# Shaping a nanobody interface against an actinomycete carrier domain

The starting design is a 118-residue nanobody (VHH) modelled against a mostly helical surface of a carrier domain-containing protein from Actinomycetes.

Target sequence: MTAPWDSAFESILRSVLRTLSDAEPLRADLELAAAGLDSMASVELLLMLEETYGVEIPDELLQPVTFATAGSLWQAVSGLPSAEPRA

Starting design: EVQLVESGGGLVQPGGSLTLSCAASGFTFSSYLMAWYRQAPGKKRELVAGILRSGRALYMDSVKGRFTISRDNAKNSVYLQMNSLRAEDTAVYYCAALDPASGDLTYWGQGTLVTVSS

Folding the sequences together gives this model.
């Protein structure tokens, strides 16, 4: 498997995407709305991602295109500077 | 033994205010993301607000501007200040702790009932 993200990102997405089966691969082109992402799951996802990666997702990135696919979401998150200083 | 104990629910008139409290024990409170969820009769449980370990808060649009989530790590407590209450806010409110490493909701409280009625 050549997913662009780590296991934490995958676990977070699977926790909010209740229609995605455990056997189904989480592909970068997966359309999140079709997999069950709604407005509530989107906020839950933001909470988990910001906490896990230590980032603050700016309002300008909170657009439908950012949440269109697993890949677009990962690109937005992985491109952000850490909100917490390094040790 | 992990416990999350909600309190502060009650009957309030539309436009009124309540403060919910959640006292936590049995885990390292400061290491968890905390959230409030609610469940109205006949509906699915829904997120209300969440608060990161840093103190950053996120809100569902339905409550933004009316509700404030806060945490006090020294008291192992999380709070929900609810203002401008509406009939739609009637629900059992649950405190929850999320483990950011797993992405799963790990612990839940028993809930406290808030009724908004004239």
């Amino acid at each position: 498997m050549t997913a662009p993200w780590d296991s934490a990102f995958e676990s977070i997405l699977r926790s909010v995407l209740r229609t995605l089966s455990d056997a189904e691969p989480l592909r970068a082109d997966l359309e999140l709305a079709a997999a069950g992402l709604d407005s509530m799951a989107s906020v839950e996802l933001l909470l988990m991602l910001e906490e896990t990666y230590g980032v603050e997702i700016p309002d300008e990135l909170l657009q439908p295109v950012t949440f269109a696919t697993a890949g677009s979401l990962w690109q937005a998150v992985s491109g952000l500077p850490s909100a917490e200083p390094r040790a | 033994e992990v416990q999350l104990v909600e309190s502060g629910g009650g009957l309030v008139q539309p436009g009124g205010s309540l403060t919910l409290s959640c006292a936590a024990s049995g885990f390292t409170f400061s290491s968890y993301l905390m959230a409030w969820y609610r469940q109205a009769p006949g509906k699915k449980r829904e997120l209300v607000a969440g608060i990161l370990r840093s103190g950053r808060a996120l809100y569902m649009d339905s409550v933004k501007g009316r509700f404030t989530i806060s945490r006090d790590n020294a008291k192992n407590s999380v709070y929900l200040q609810m203002n401008s209450l509406r009939a739609e806010d009637t629900a059992v409110y649950y405190c929850a702790a999320l483990d950011p490493a797993s992405g799963d909701l790990t612990y839940w409280g028993q809930g406290t009932l808030v009724t908004v009625s004239s």

Residues are numbered sequentially along each chain, not by an antibody scheme. All structures and binding effects here are computed, and only experiments could confirm them.

The binder's L33 in CDR1 and its L52 and L58 in CDR2 gather around target L47. Nearby, binder R53 forms a salt bridge with target E51, and binder R56 pairs with target E50 and E56. In CDR3, P100 rests against target E51 and makes a backbone hydrogen bond to target T52. The framework takes part too: the binder's own L47 and M60 cover target M40 and V43, and its Y37 hydrogen-bonds to target E44.

Each design mutates the best binder so far, called the reference, and is compared with it. The starting design is the first reference, and it stays so unless another design outperforms it.

## CDR2 and the target's acidic patch

The first design changes L to H at position 52 and R to Y at position 56. The leucine lies against target L47 and E51, and the arginine pairs with target E50 and E56. Predicted binding is greatly reduced, and the design cannot be placed reliably on the target. Losing a hydrophobic contact, a positive charge or both could explain this.

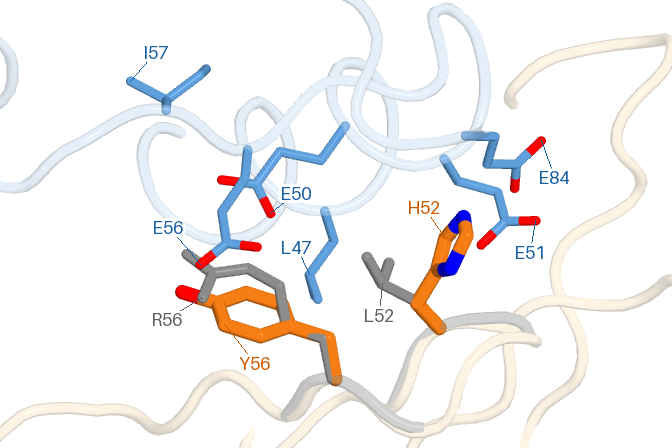
Binder H52 and Y56 overlaid on the reference pose near target L47, E50, E51 and E56, with old side chains gray, new ones orange and target residues blue. Throughout, dashed lines are the polar contacts of just the one model drawn; only those that persist from model to model count as bonds in the text.

Next comes I to L at position 51, where the isoleucine only grazes target L47. The design is predicted to bind far more weakly, with no dependable binding geometry. So faint a contact does not explain the loss; perhaps the isoleucine's shape supports CDR2 from within.

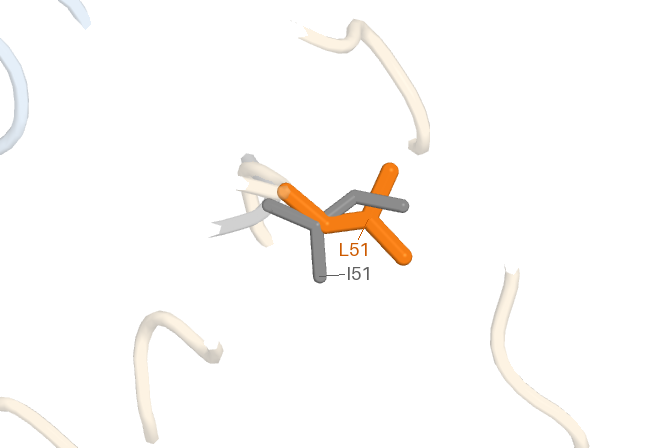
The I to L mutation at binder position 51, with no target residue close enough to be drawn.

Another design pairs L to W at position 52 with G to E at position 103 in CDR3. The leucine contacts target L47 and E51, while the glycine brushes target S15 and M48. This design underperforms badly in silico, and its contacts are uncertain. Tryptophan may be too bulky, or glutamate may restrict the loop while adding negative charge near an acidic target.

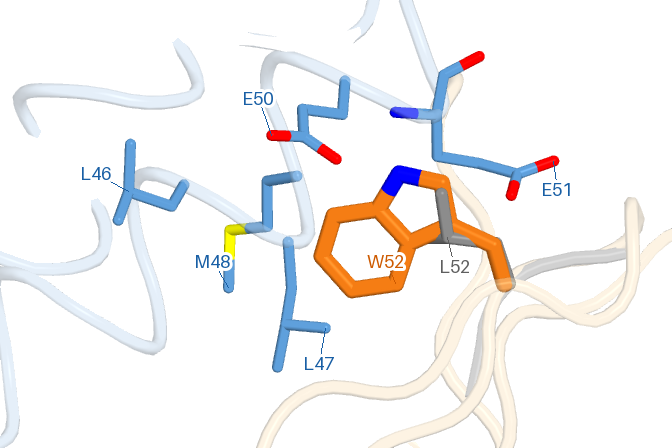
L to W at binder position 52, overlaid on the reference pose beside target L47, E50 and E51.

L to W at position 52 is also combined with D to L at position 104. The same leucine over target L47 and E51 is replaced, along with an aspartate that has no lasting target contact. Predicted affinity is much lower, and no clear pose emerges. The tryptophan shared with the previous design is the natural suspect, although it is never tested alone.

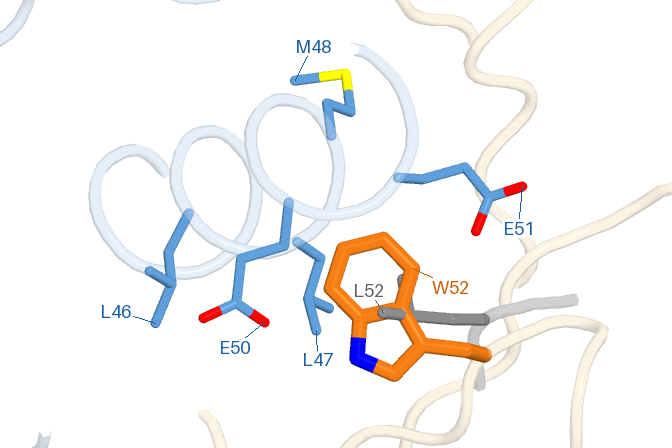
L to W at binder position 52, with target L46, L47, M48, E50 and E51.

## CDR1 and CDR2 along the target helix

The next mutations are L to Y at position 33 and R to V at position 56. Binder L33 sits against target L47 and E51, and binder R56 reaches target E50 and E56. The modelled interaction gets much weaker, leaving the binder's placement unresolved. Tyrosine may crowd the helix, and valine cannot replace the salt bridges, but their effects cannot be separated.

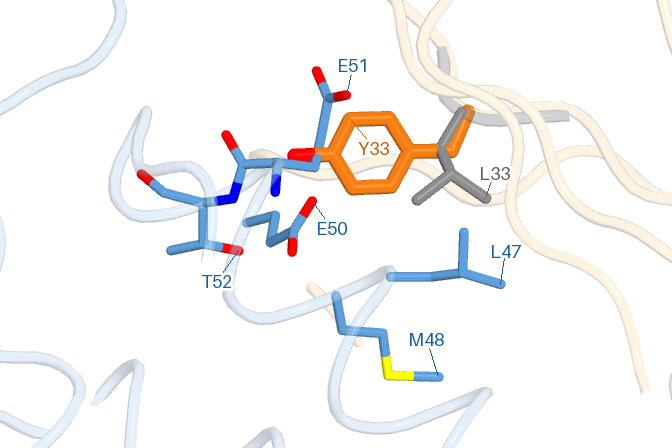
L to Y at binder position 33, superimposed on the reference pose near target L47, M48 and E51.

L to K at position 33 and L to Y at position 52 replace the leucines that share target L47 and E51. Predicted binding is sharply reduced, with no trustworthy arrangement of the complex. Lysine might seem a match for target E51, but burying its charge beside a leucine is probably costly, and the tyrosine ring may not fit.

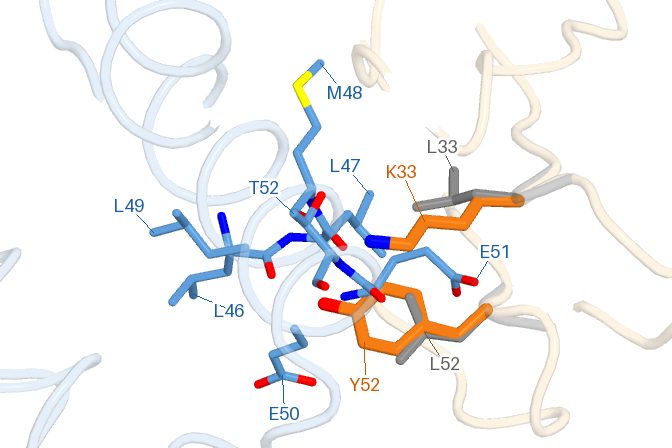
Binder K33 and Y52 laid onto the reference pose, with target L47, M48, E50 and E51.

A further design combines L to F at position 33 with R to H at position 56. In the reference, the leucine meets target L47 and E51, and the arginine forms salt bridges with target E50 and E56. Predicted affinity is far lower, and the binder's orientation is uncertain. Phenylalanine remains hydrophobic but may be too large, while histidine, short and mostly neutral, is probably a poor partner for two glutamates.

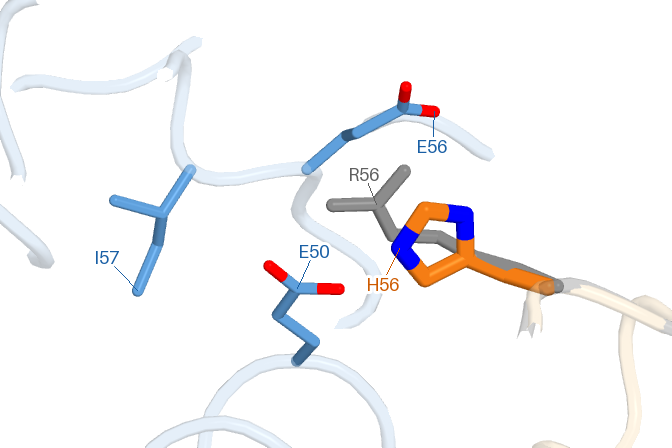
R to H at binder position 56, overlaid on the reference pose near target E50, E56 and I57.

Another design changes L to R at position 33 and L to I at position 58. The former leucine touches target L47 and E51, the latter target L46 and L47. The pair underperforms by a wide margin in silico and yields no reliable contacts. Charge at one position or altered branching at the other could disturb the hydrophobic cluster around target L47.

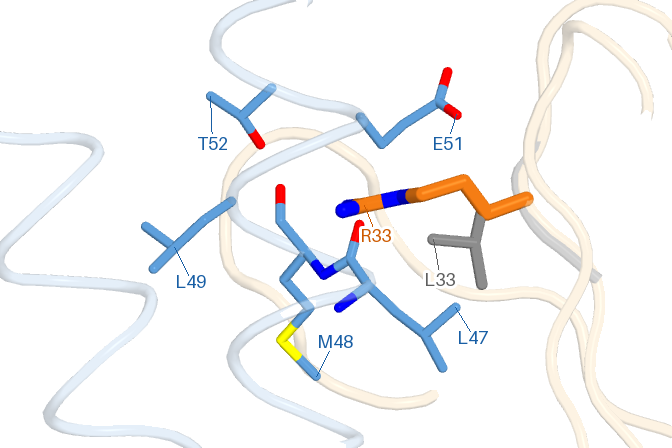
L to R at binder position 33, laid onto the reference pose beside target L47, M48, E51 and T52.

R to N at position 56 comes with G to K at position 103. The arginine engages target E50 and E56, whereas the glycine just skims target S15 and M48. This design is predicted to bind much more weakly and finds no settled position. Neutral asparagine cannot form salt bridges, a plausible cause shared by every replacement of binder R56, though the lysine in CDR3 may also contribute.

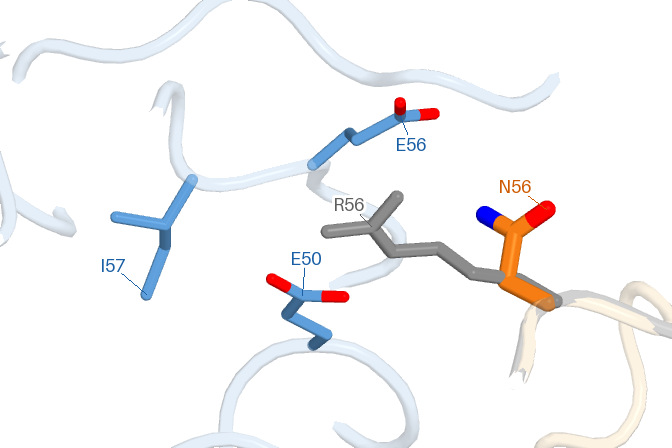
R to N at binder position 56, superimposed on the reference pose with target E50, E56 and I57.

## The loops around target M48, E51 and T52

Still built on the starting sequence, the next design changes R to S at position 53 and P to A at position 100. The arginine lies against target E51, making both a salt bridge and a backbone hydrogen bond. The proline touches that same glutamate and has a backbone hydrogen bond to target T52. Predicted binding is improved, and this design becomes the reference.

Binder S53 keeps the backbone bond to target E51 and trades the salt bridge for a hydrogen bond. Binder A100 retains the proline's contacts and adds target M48. Removing the rigid proline ring may let CDR3 settle against the methionine, and serine may satisfy the glutamate without having to immobilize a long side chain. Neither mutation can be credited separately.

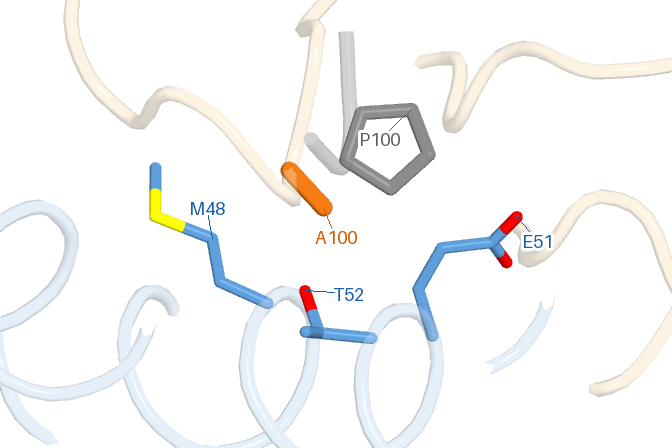
P to A at binder position 100, with target M48, E51 and T52.

On this new reference comes S to R at position 102, where the serine makes only glancing contact with target S11. Predicted binding is essentially unchanged, so the reference stays. The arginine touches target S11 just as lightly, which suggests a peripheral position where the added charge finds no partner.

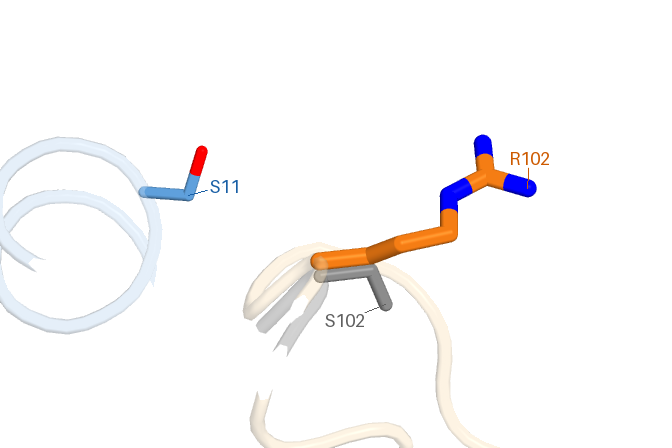
S to R at binder position 102, beside target S11.

The following design makes S to Y at position 53 and L to Y at position 98. The serine hydrogen-bonds to target E51, and the leucine, in CDR3, scarcely reaches target M48. Predicted affinity is about the same, and neither mutation is carried forward.

The contacts nevertheless shift. Binder Y98 lies against target M48 and E51 and hydrogen-bonds to target T52, while binder D104 and L105 pick up target S15 and M48, respectively. In exchange, binder Y53 keeps only the backbone bond to target E51, binder L52 loses target E50, and binder A100 loses both target E51 and its backbone bond to target T52. The gains and losses appear to cancel.

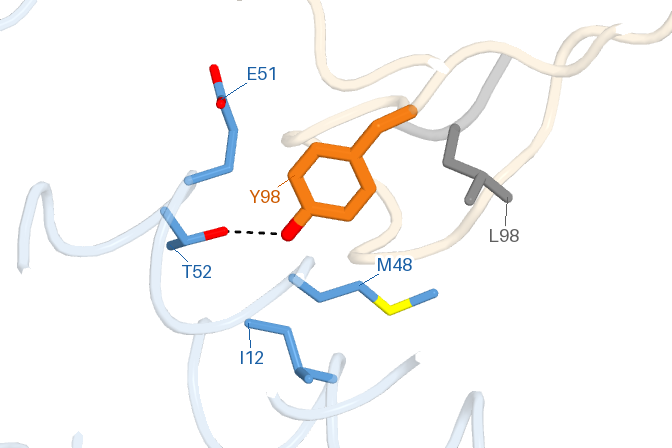
L to Y at binder position 98, with target I12, M48, E51 and T52.

L to I at position 98 is then paired with S to R at position 102. The old residues lightly touch target M48 and S11, respectively. The modelled interaction gets stronger, and both mutations enter the reference.

Binder I98 now sits firmly against target M48, and binder A101 gains a backbone hydrogen bond to target T52. Binder R102 still only grazes target S11. Since that arginine makes little difference alone, isoleucine is the likelier source of the gain, although the two could cooperate. Its branch close to the backbone may both fit the methionine and help position the loop.

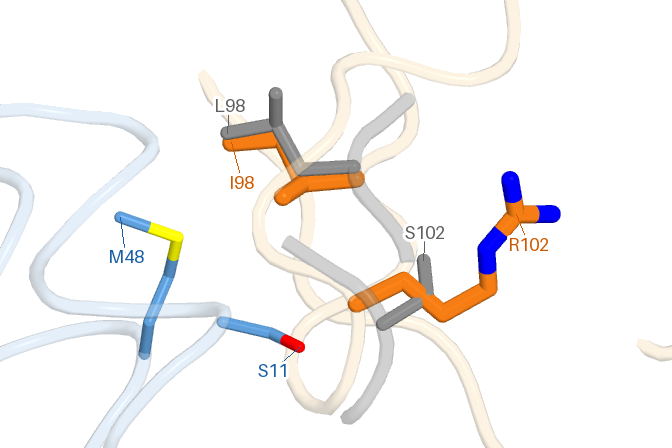
L to I at binder position 98 and S to R at position 102, with target M48 and S11.

The next mutation is L to I at position 105, a CDR3 leucine with no persistent target contact. The design is predicted to bind more tightly and becomes the reference. The isoleucine makes no lasting contact either, so the interface contacts do not explain the gain. An indirect effect on loop shape is possible.

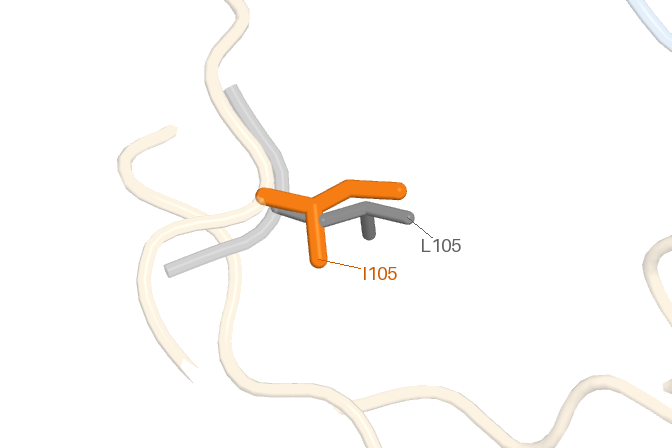
L to I at binder position 105, with no target residue near enough to be drawn.

## The hydrophobic patch at target L47 and M48

Another design changes L to I at position 33 and A to I at position 100. In the current reference, the leucine covers target L47, M48 and E51. The alanine touches target M48 and E51 and has a backbone hydrogen bond to target T52. Predicted binding is greatly reduced, and the reference is retained.

Both isoleucines keep their predecessors' packing partners, and binder M60 gains a contact with target S39. However, the backbone bonds from binder positions 100 and 101 to target T52 both disappear. Extra bulk at position 100 may displace the loop, though a contribution from position 33 cannot be excluded.

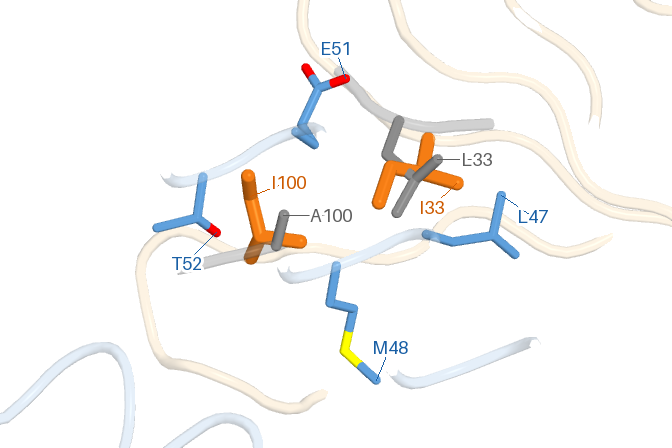
L to I at binder position 33 and A to I at position 100, with target L47, M48, E51 and T52.

G to K at position 50 is combined with L to I at position 58, both in CDR2. The glycine brushes target L47, and the leucine rests on target L46 and L47. The design strongly underperforms the reference in silico, with no dependable pose, and is not kept. A long, charged lysine may find no room beside target L47. The isoleucine is also suspect, as both designs containing it fare poorly.

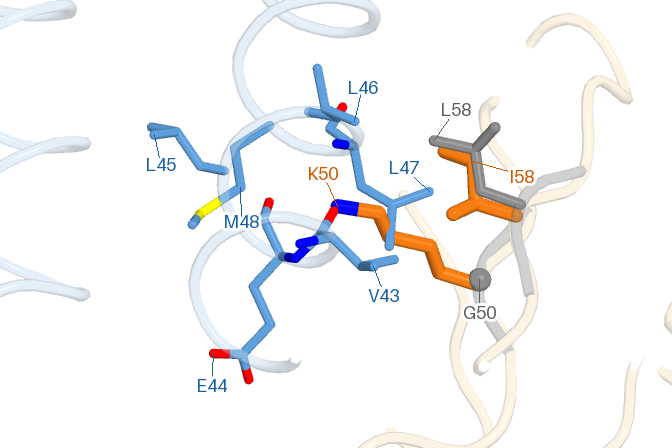
Binder K50 and I58 overlaid on the reference pose near target V43, E44, L46 and L47.

## What this target wants from a binder

The best design carries R to S at position 53, L to I at position 98, P to A at position 100, S to R at position 102 and L to I at position 105. Its predicted affinity is far higher than that of the starting design, and its interface is modelled with moderate confidence.

Final design: EVQLVESGGGLVQPGGSLTLSCAASGFTFSSYLMAWYRQAPGKKRELVAGILSSGRALYMDSVKGRFTISRDNAKNSVYLQMNSLRAEDTAVYYCAAIDAARGDITYWGQGTLVTVSS

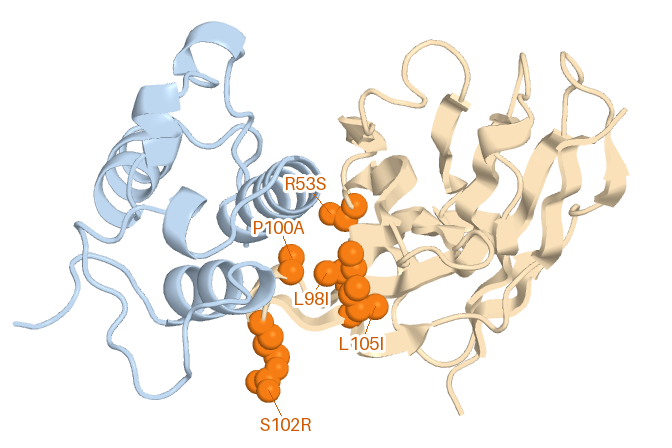
The final complex, with the target pale blue, the binder pale orange and side chains that differ from the start as orange spheres.

The predictions favor leucines at binder positions 33, 52 and 58 around target L47, with arginine at position 56 pairing with target E50. Every design that alters these residues has much lower predicted affinity, although each carries two mutations. Framework Y37, L47 and M60 extend the interface over target M40, V43 and E44, but no alternatives are tested there.

Around target M48, E51 and T52, the favored side chains are compact: a hydrogen-bonding serine at binder position 53, isoleucine at 98 and alanine at 100, with backbone bonds from positions 100 and 101 to target T52. Isoleucine is also preferred at binder positions 51 and 105 despite little or no contact, while position 102 accepts serine or arginine. The predictions argue against rings or charges in the leucine cluster, losing the positive charge at position 56, placing charged residues at the binder's G50 or G103, and adding bulk at position 100.